# Nanobody mutations at a rhodanese-like domain

A tryptophan, the only one in the target sequence, lay on a strand in the binding site, with loop and helix residues around it. The target was a rhodanese-like domain-containing protein from Bacillota, possibly one domain of it, and the binder was a nanobody. Nothing here was measured: the structures were modeled, and every binding outcome was predicted from those models.

Target sequence: MKELETIAFREIEKYKNDRNCIIIDLRSGEQFREGHVDGAWNIPYEYLEEARSMLPRQKLLLLYCERGGTAMLAGKELMEKGYRVKAAVGGFEH

Starting nanobody: QVQLVESGGGLVQAGGSLRLSCAASGRTRILLQIGWFRQAQGKEREFVATIFTSDSSTYYTNSVKGRFTISRDDATNTVYLQMNSLKPEDTAIYYCAASPKASPDYYDDPDFYDYWGQGTQVTVSS

Predicted complex (target, then binder):
């Protein structure tokens, strides 16, 4: 409960049709438009705290970014606020 | 904490034009995906147009392409729907909708949008 769970980035798309999961792309809108995990929601990290109240607390949030650093930070912040989260190791680099 | 108010609806003859406005107030800087939907009497709500605030990219339902244009004015937090060459089939209540999240995979899905206006009536007479 106190430790942020992680998931390998390449495993995230397996959850695109899981109604209990939401995949969140923390990259910029521009990066998202250039390519993203199918089914992901784009919420750039700079807007995450202001948008947080709209995120469902009962679903698992799977976070990714370009290389994993931002996803780990966001994941810890959301977990501290009571959300169920996993942060991707790796990310959408290409 | 976000309110959307549509305006600009009314009665217009076929072939005419109207410009709808959607004024957003409250925490508007988090709105990433903003769209227009419409509902004709006795029908389900249907997608019309969407604009993404990050890059101003747009999507339209096929029946309005070339006639309708969605645009956004960042300075006033207002999204517009310019409707040209109106047809009686365009008669509906038009709703503005917005989301603090964005996904091109769900541009036309009303369940993706979190905030909704009250609607404005557009009536196109023959």
């Amino acid at each position: 409960m106190k430790e942020l769970e992680t998931i390998a980035f390449r495993e995230i798309e397996k959850y695109k049709n899981d109604r209990n999961c939401i995949i969140i792309d923390l990259r910029s809108g521009e990066q998202f438009r250039e390519g993203h995990v199918d089914g992901a929601w784009n919420i750039p990290y700079e807007y995450l705290e202001e948008a947080r109240s709209m995120l469902p607390r009962q679903k698992l949030l799977l976070l990714y970014c370009e290389r994993g650093g931002t996803a780990m930070l966001a994941g810890k912040e959301l977990m501290e606020k009571g959300y169920r989260v996993k942060a991707a190791v790796g990310g959408f680099e290409h | 904490q976000v309110q959307l108010v549509e305006s600009g609806g009314g009665l217009v003859q076929a072939g005419g034009s109207l410009r709808l406005s959607c004024a957003a107030s409250g925490r508007t800087r988090i709105l990433l995906q903003i769209g227009w939907f419409r509902q004709a009497q006795g029908k389900e709500r249907e997608f019309v147009a969407t604009i993404f605030t990050s890059d101003s990219s747009t999507y339209y339902t096929n029946s309005v392409k070339g006639r309708f244009t969605i645009s956004r004015d960042d300075a006033t937090n207002t999204v517009y729907l310019q409707m040209n060459s109106l047809k009686p089939e365009d008669t509906a209540i038009y709703y503005c909708a917005a989301s603090p999240k964005a996904s091109p995979d769900y541009y036309d899905d009303p369940d993706f949008y979190d905030y909704w206006g009250q609607g404005t009536q557009v009536t196109v007479s023959s």

Numbering ran sequentially along each chain, not by an antibody scheme. At the start, the binder's CDR3 placed K101, Y106 and F112 against target W41, while its A102 made a backbone-to-backbone hydrogen bond with target N42. Two salt bridges added to this, one from R29 in CDR1 to target E50, the other from D55 in CDR2 to target R33. Each mutant was compared with the parent sequence, meaning the best design up to that point.

## 1. P104Q/D105H/D114W

P104Q/D105H/D114W was computed to be strongly unfavorable. In the parent's CDR3, P104 had rested against target F32 and H36, D105 had hydrogen-bonded to the backbone of target G39, and D114 had touched target M54. The mutant could not be placed reliably. Losing a rigid proline may have loosened the loop, but the three effects were inseparable.

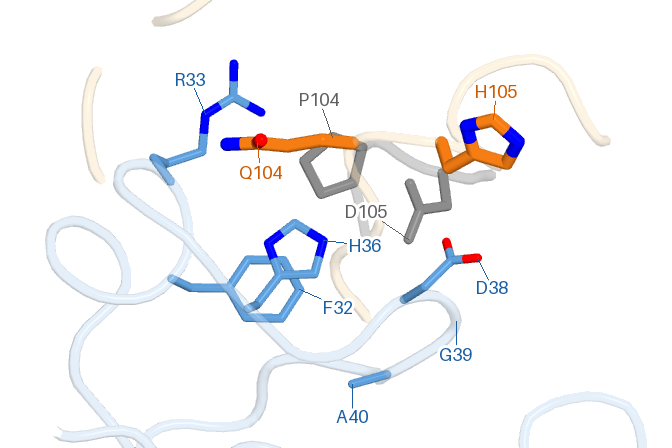
D105H and P104Q on the parent's pose near target F32, H36, D38 and G39, with old side chains gray, new ones orange and target residues blue. Only one of the repeated predictions is pictured each time, with dashes for its possible hydrogen bonds; some don't hold up in repeat predictions, and the text doesn't count them.

## 2. I30R

Predicted affinity decreased with I30R. The CDR1 isoleucine had lain against target E50, on a helix. Arginine can pair with glutamate, but no dependable binding geometry emerged to support such a pairing. A compact hydrophobic side chain may have fitted better than a second long cation beside binder R29.

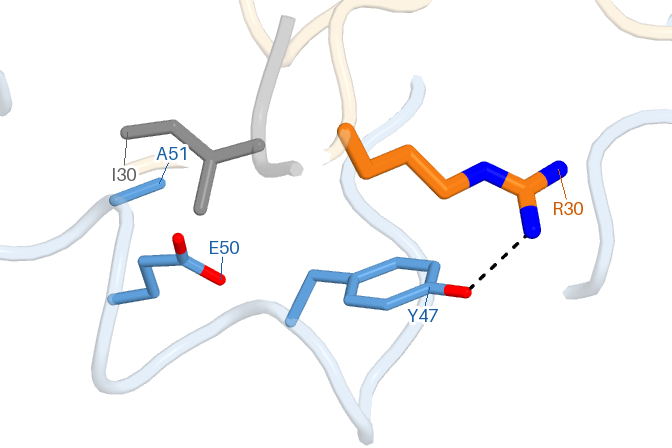
I30R beside target Y47, E50 and A51.

## 3. S99A

S99A was predicted to improve binding and entered the parent sequence. Neither serine nor alanine at this CDR3 position kept a persistent contact with the target. The gains appeared in CDR1, where R29 now leaned on target Y47 and I30 on target A51. Removing the hydroxyl may have adjusted how the loops sat, an indirect effect at most.

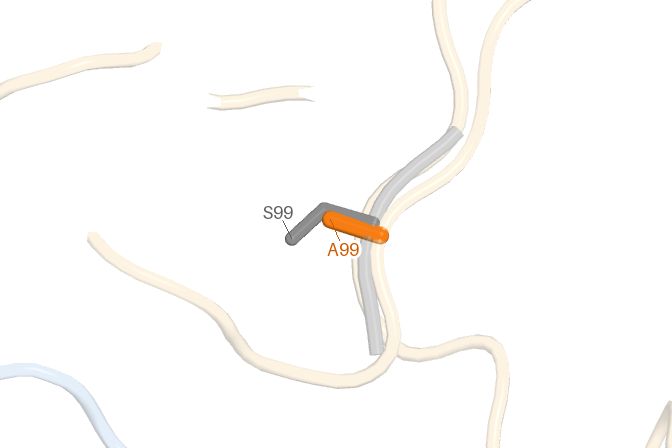
S99A, with no target residue close enough to be drawn.

## 4. S54R/P100V/D105P

The predicted effect of S54R/P100V/D105P was strongly negative. S54 in CDR2 had sat against target G29. In CDR3, P100 had covered target A51 and M54, and D105 had bonded to the backbone of target G39. No credible complex was obtained. Crowding by arginine was one possible cause, and reshaping CDR3 by removing one proline and adding another was a second.

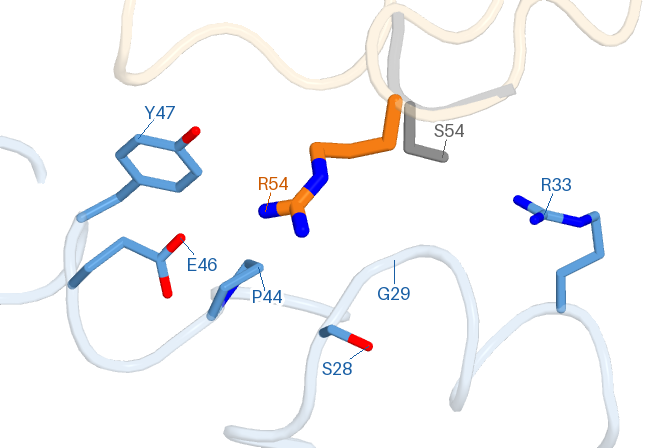
S54R laid onto the parent's pose, near target G29, R33, P44 and Y47.

## 5. R29G

R29G was predicted to impair binding severely. This CDR1 arginine had done two jobs, lying against target Y47 and forming a salt bridge with target E50. Glycine has no side chain for either and makes a loop more flexible, which may explain why the mutant's placement was uncertain.

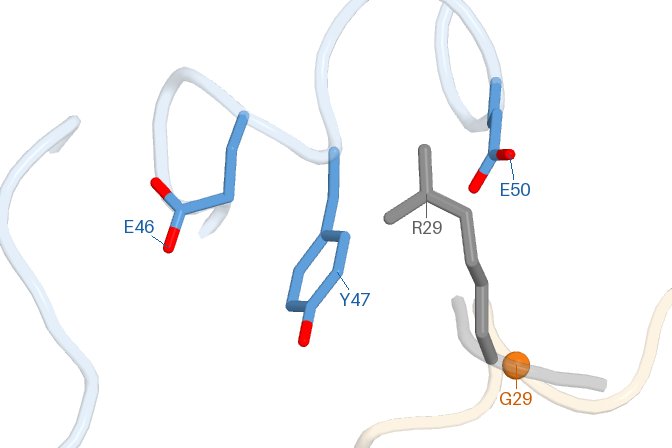
R29G next to target E46, Y47 and E50.

## 6. S56G/K101Y

S56G/K101Y was computed to be unfavorable. Position 56 in CDR2 had no lasting target contact in either form. In CDR3, the tyrosine kept lysine's contact with target I43 but left W41 for A51 and M54. The nanobody shifted: its L32 gained target N42 and P44, and its P100 gained target Y47. Meanwhile, binder R27 came off target E50, and binder R29 lost both its packing and its salt bridge. The new contacts apparently did not repay these losses.

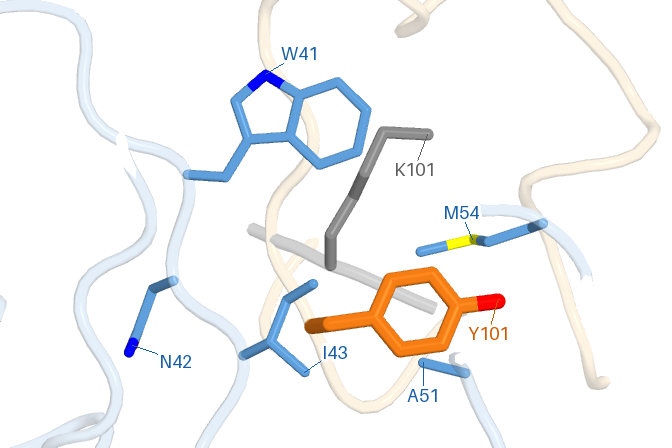
K101Y among target W41, I43, A51 and M54.

## 7. D55W

With D55W, predicted affinity decreased sharply. The CDR2 aspartate had both touched target R33 and paired with its charge. A bulky, neutral tryptophan could not keep that salt bridge, and the modeled complex was too uncertain to show what it did instead.

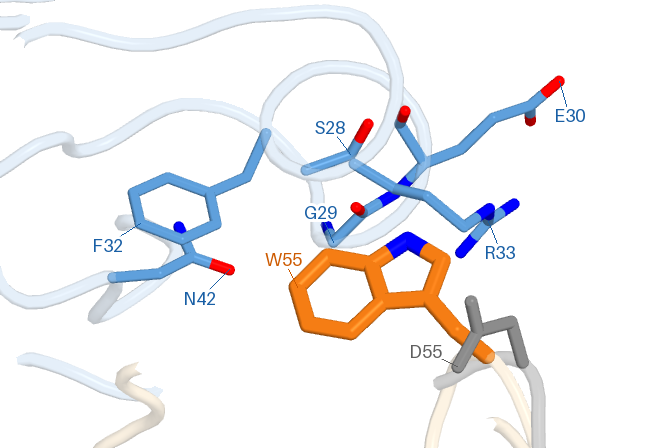
D55W overlaid on the parent's pose, near target G29, F32 and R33.

## 8. D55W/D114N

D55W/D114N was computed to be favorable, and both mutations were carried forward. W55 gave up the salt bridge and lay against target G29 and R33, a plausible seat for a flat ring. In CDR3, N114 kept the contact with target M54, which binder K101 now reached too.

Only D114N separated this mutant from the previous one, so the neutral amide mattered when W55 was present. The contacts did not explain so large a reversal, and D114N was never tried alone.

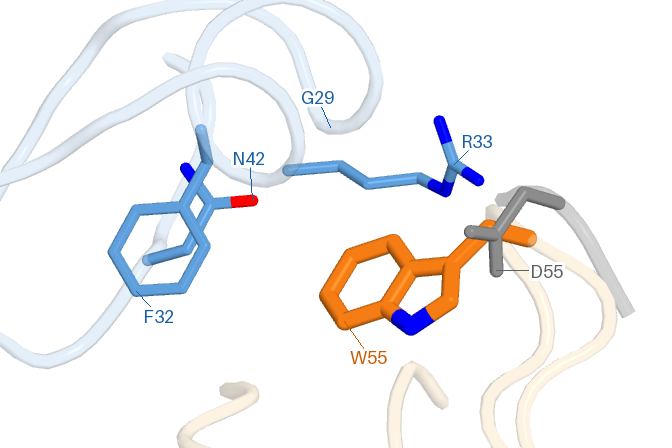
D55W with target G29, F32, R33 and N42.

## 9. A102N

The predicted effect of A102N was negative. This CDR3 position kept its backbone hydrogen bond to target N42, and asparagine added packing and another hydrogen bond to the same residue. Next door, however, binder S103 lost its bond to the backbone of target A40. That loss, or the cost of stripping water from an amide, may have outweighed the gain.

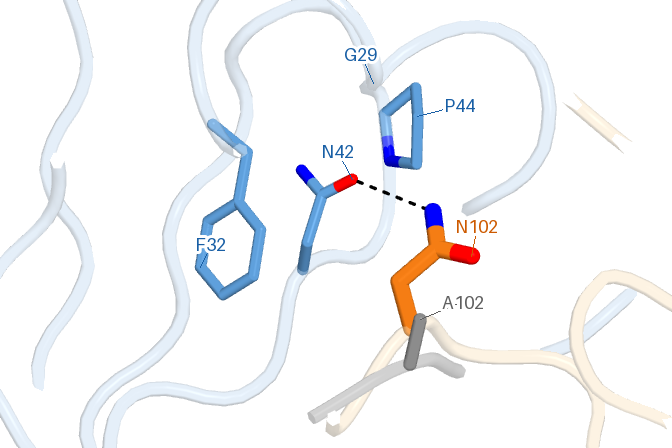
A102N near target G29, F32, N42 and P44.

## 10. S56G/A102N/S103V

Predicted affinity increased with S56G/A102N/S103V, which became the parent sequence. Binder N102 again made both hydrogen bonds to target N42 and now also touched target F32. Binder V103 traded serine's bond to target A40 for hydrophobic contact with W41, while G56 in CDR2 made no regular contact.

Since A102N alone had been unfavorable in prediction, one or both companions made the difference. Valine, which favors extended backbones, was the likelier contributor beside this target strand, but no mutant isolated it.

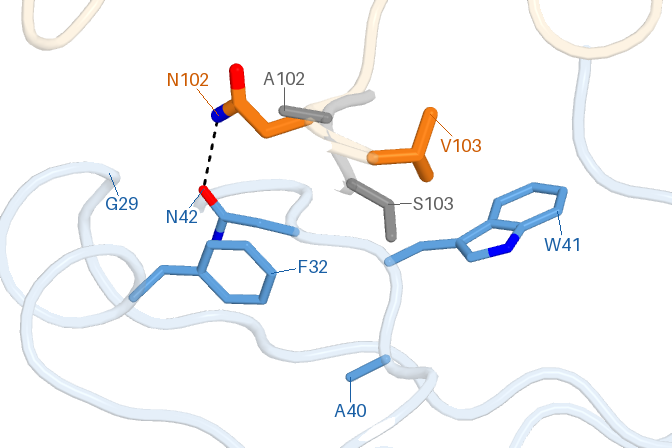
A102N and S103V alongside target F32, A40, W41 and N42.

## 11. N102D/D105H

N102D/D105H was predicted to impair binding greatly. The nanobody adopted a different pose, with its D102 only grazing target S53 and its H105 brushing target W41 and M54. Position 102 thus lost its hydrogen bonds to target N42 and its contact with F32. A carboxylate may have been poorly tolerated beside that ring. Removing the like-charge approach of binder D105 to target D38 did not rescue the pair.

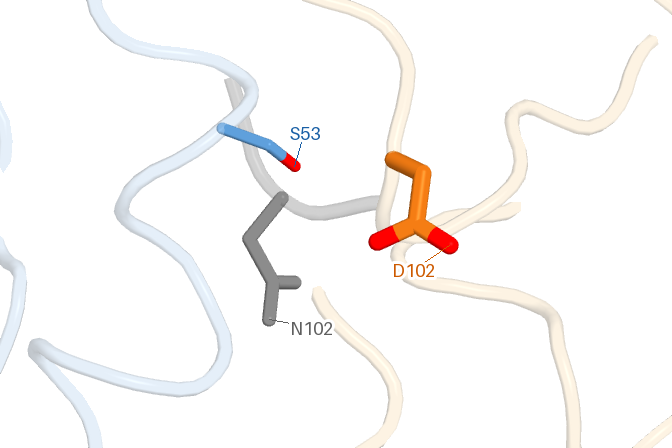
N102D near target S53, with the parent nanobody laid onto the new pose.

## 12. K101L/N102Q

For K101L/N102Q, the predicted effect was strongly negative. Binder Q102 reproduced asparagine's kinds of contact, whereas L101 held target I43 and M54 but lost W41. CDR1 also rearranged. Its R29 gave up contacts with target E46 and E50 and exchanged packing on Y47 for a backbone hydrogen bond. Binder R27 took over the salt bridge, and binder S54 settled against target G29. As in mutant 6, replacing K101 coincided with losses at both target W41 and binder R29, suggesting that lysine helped set the pose.

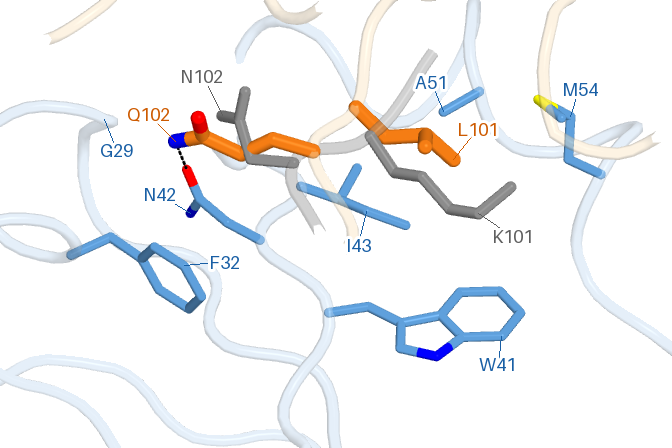
K101L and N102Q with target F32, W41, N42, I43 and M54.

## 13. W55D/N102A

The double reversion W55D/N102A was computed to be highly unfavorable. Binder D55 recovered its salt bridge with target R33 but lost G29. Binder A102 retained only the backbone bond to target N42, and R29 in CDR1 lost its hydrogen bond to target E46. The restored charge pair seemed a poor substitute for what the two larger side chains had supplied together.

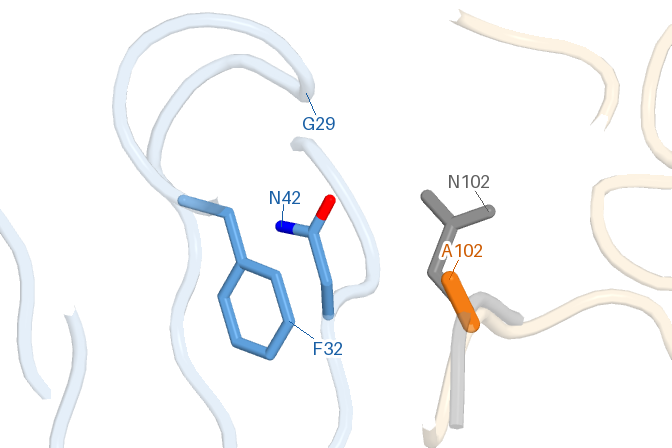
N102A beside target G29, F32 and N42.

## 14. S54Y/W55E/F112M

S54Y/W55E/F112M decreased predicted affinity. In CDR2, Y54 reached target G29 and E30, where serine had only skimmed G29, while E55 touched target R33 without forming a salt bridge. In CDR3, M112 stayed against target W41, and Y106 gained contact with target G39. Exchanging two broad aromatic rings for flexible chains may have cost more than the tyrosine added.

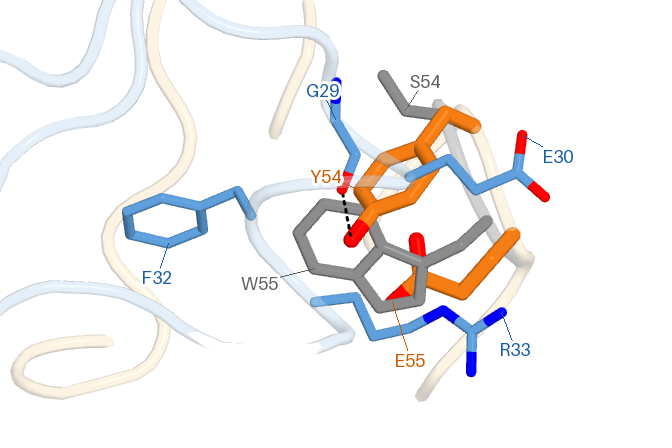
W55E and S54Y near target G29, E30, F32 and R33.

## 15. R29G

R29G, now made in a later parent, was predicted to impair binding. The arginine had hydrogen-bonded to the backbone of target E46, lain across Y47 and E50, and paired with the charge of E50. Glycine kept only a faint contact with Y47. Binder R27 picked up the salt bridge, possibly explaining why the predicted penalty was milder than in mutant 5.

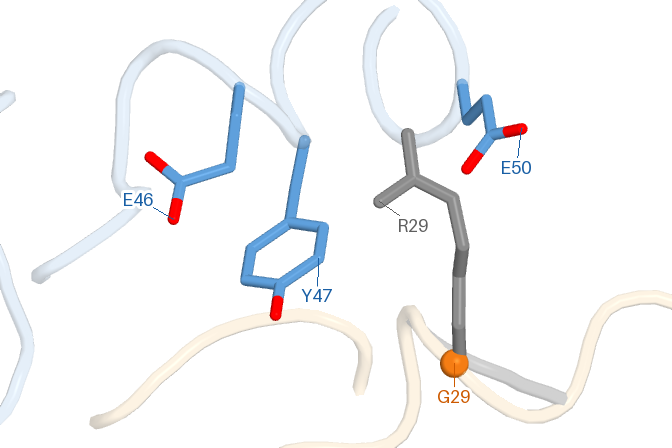
R29G with target E46, Y47 and E50.

## 16. I30D/L32I/V103I

Predicted affinity decreased steeply with I30D/L32I/V103I. In CDR1, I30 and L32 had both contacted target Y47, with I30 also against target E50. In CDR3, V103 had rested on target W41. The mutant had no trustworthy pose. Repulsion between the new aspartate and E50 was plausible, although the two conservative changes could also have contributed.

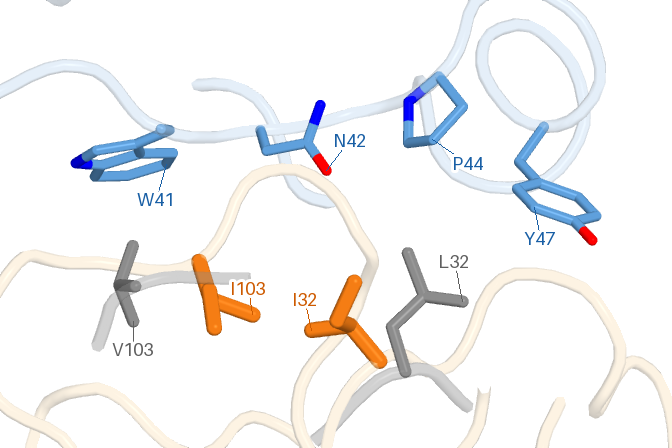
V103I and L32I on the parent's pose, near target W41, N42, P44 and Y47.

## 17. L32I/V103I/N114I

L32I/V103I/N114I was computed to be very unfavorable. Binder L32 and V103 had met target Y47 and W41, respectively, while binder N114 had scarcely reached target M54. Again, no reliable complex emerged. The two mutations shared with mutant 16 hinted that these aromatic surfaces were sensitive to side-chain branching or size, but each mutant carried a third change that could have been responsible.

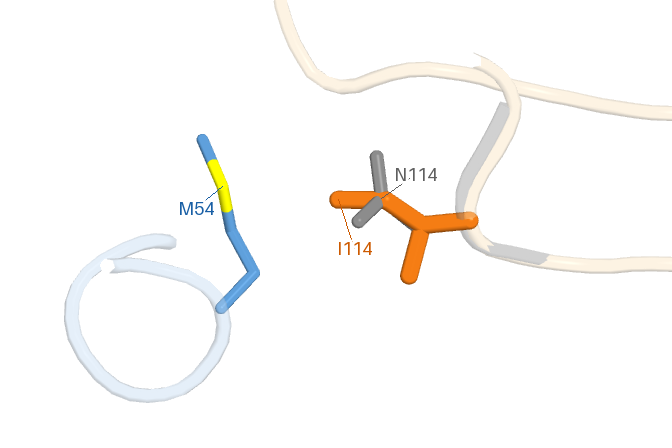
N114I laid onto the parent's pose beside target M54.

## The resulting design and the target's preferences

Mutant 10 was the best design overall. It carried D55W/S56G/S99A/A102N/S103V/D114N, and its predicted binding was far better than that of the starting nanobody, with a confidently modeled interface.

Final nanobody: QVQLVESGGGLVQAGGSLRLSCAASGRTRILLQIGWFRQAQGKEREFVATIFTSWGSTYYTNSVKGRFTISRDDATNTVYLQMNSLKPEDTAIYYCAAAPKNVPDYYDDPDFYNYWGQGTQVTVSS

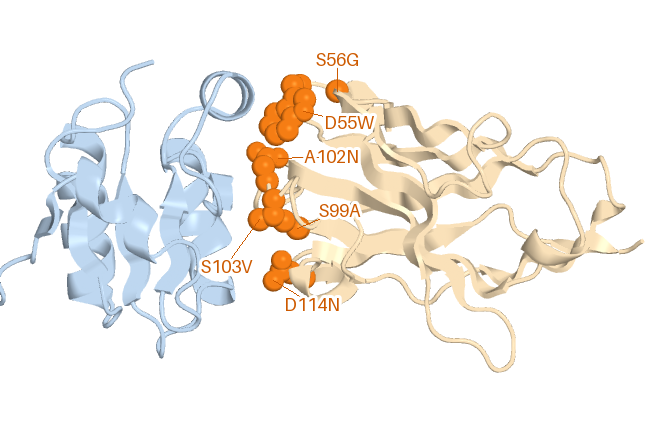
The whole final complex, with the target pale blue, the binder pale orange and side chains that differ from the start as orange spheres.

Along the target strand, the predictions favored a CDR3 that combined packing with hydrogen bonds. Lysine at 101, valine at 103 and phenylalanine at 112 gathered around target W41. Asparagine at 102 bonded twice to target N42, though it was favored only alongside S56G/S103V. Binder P100 covered target A51 and M54, and binder P104 met target F32.

On the helices, the predictions favored arginine at binder position 29 for target E46, Y47 and E50, supported by hydrophobic I30 and L32 in CDR1. Tryptophan at binder position 55 suited target G29 and R33, but only with D114N. Alanine was preferred to serine at binder position 99 despite making no steady contact.

The predictions argued most directly against removing the binder's R29 side chain or putting arginine at 30. With less certainty, because the mutations came in groups, they also disfavored replacing K101 or D105, introducing acids at 30 or 102, altering the CDR3 prolines, and placing isoleucine at both 32 and 103.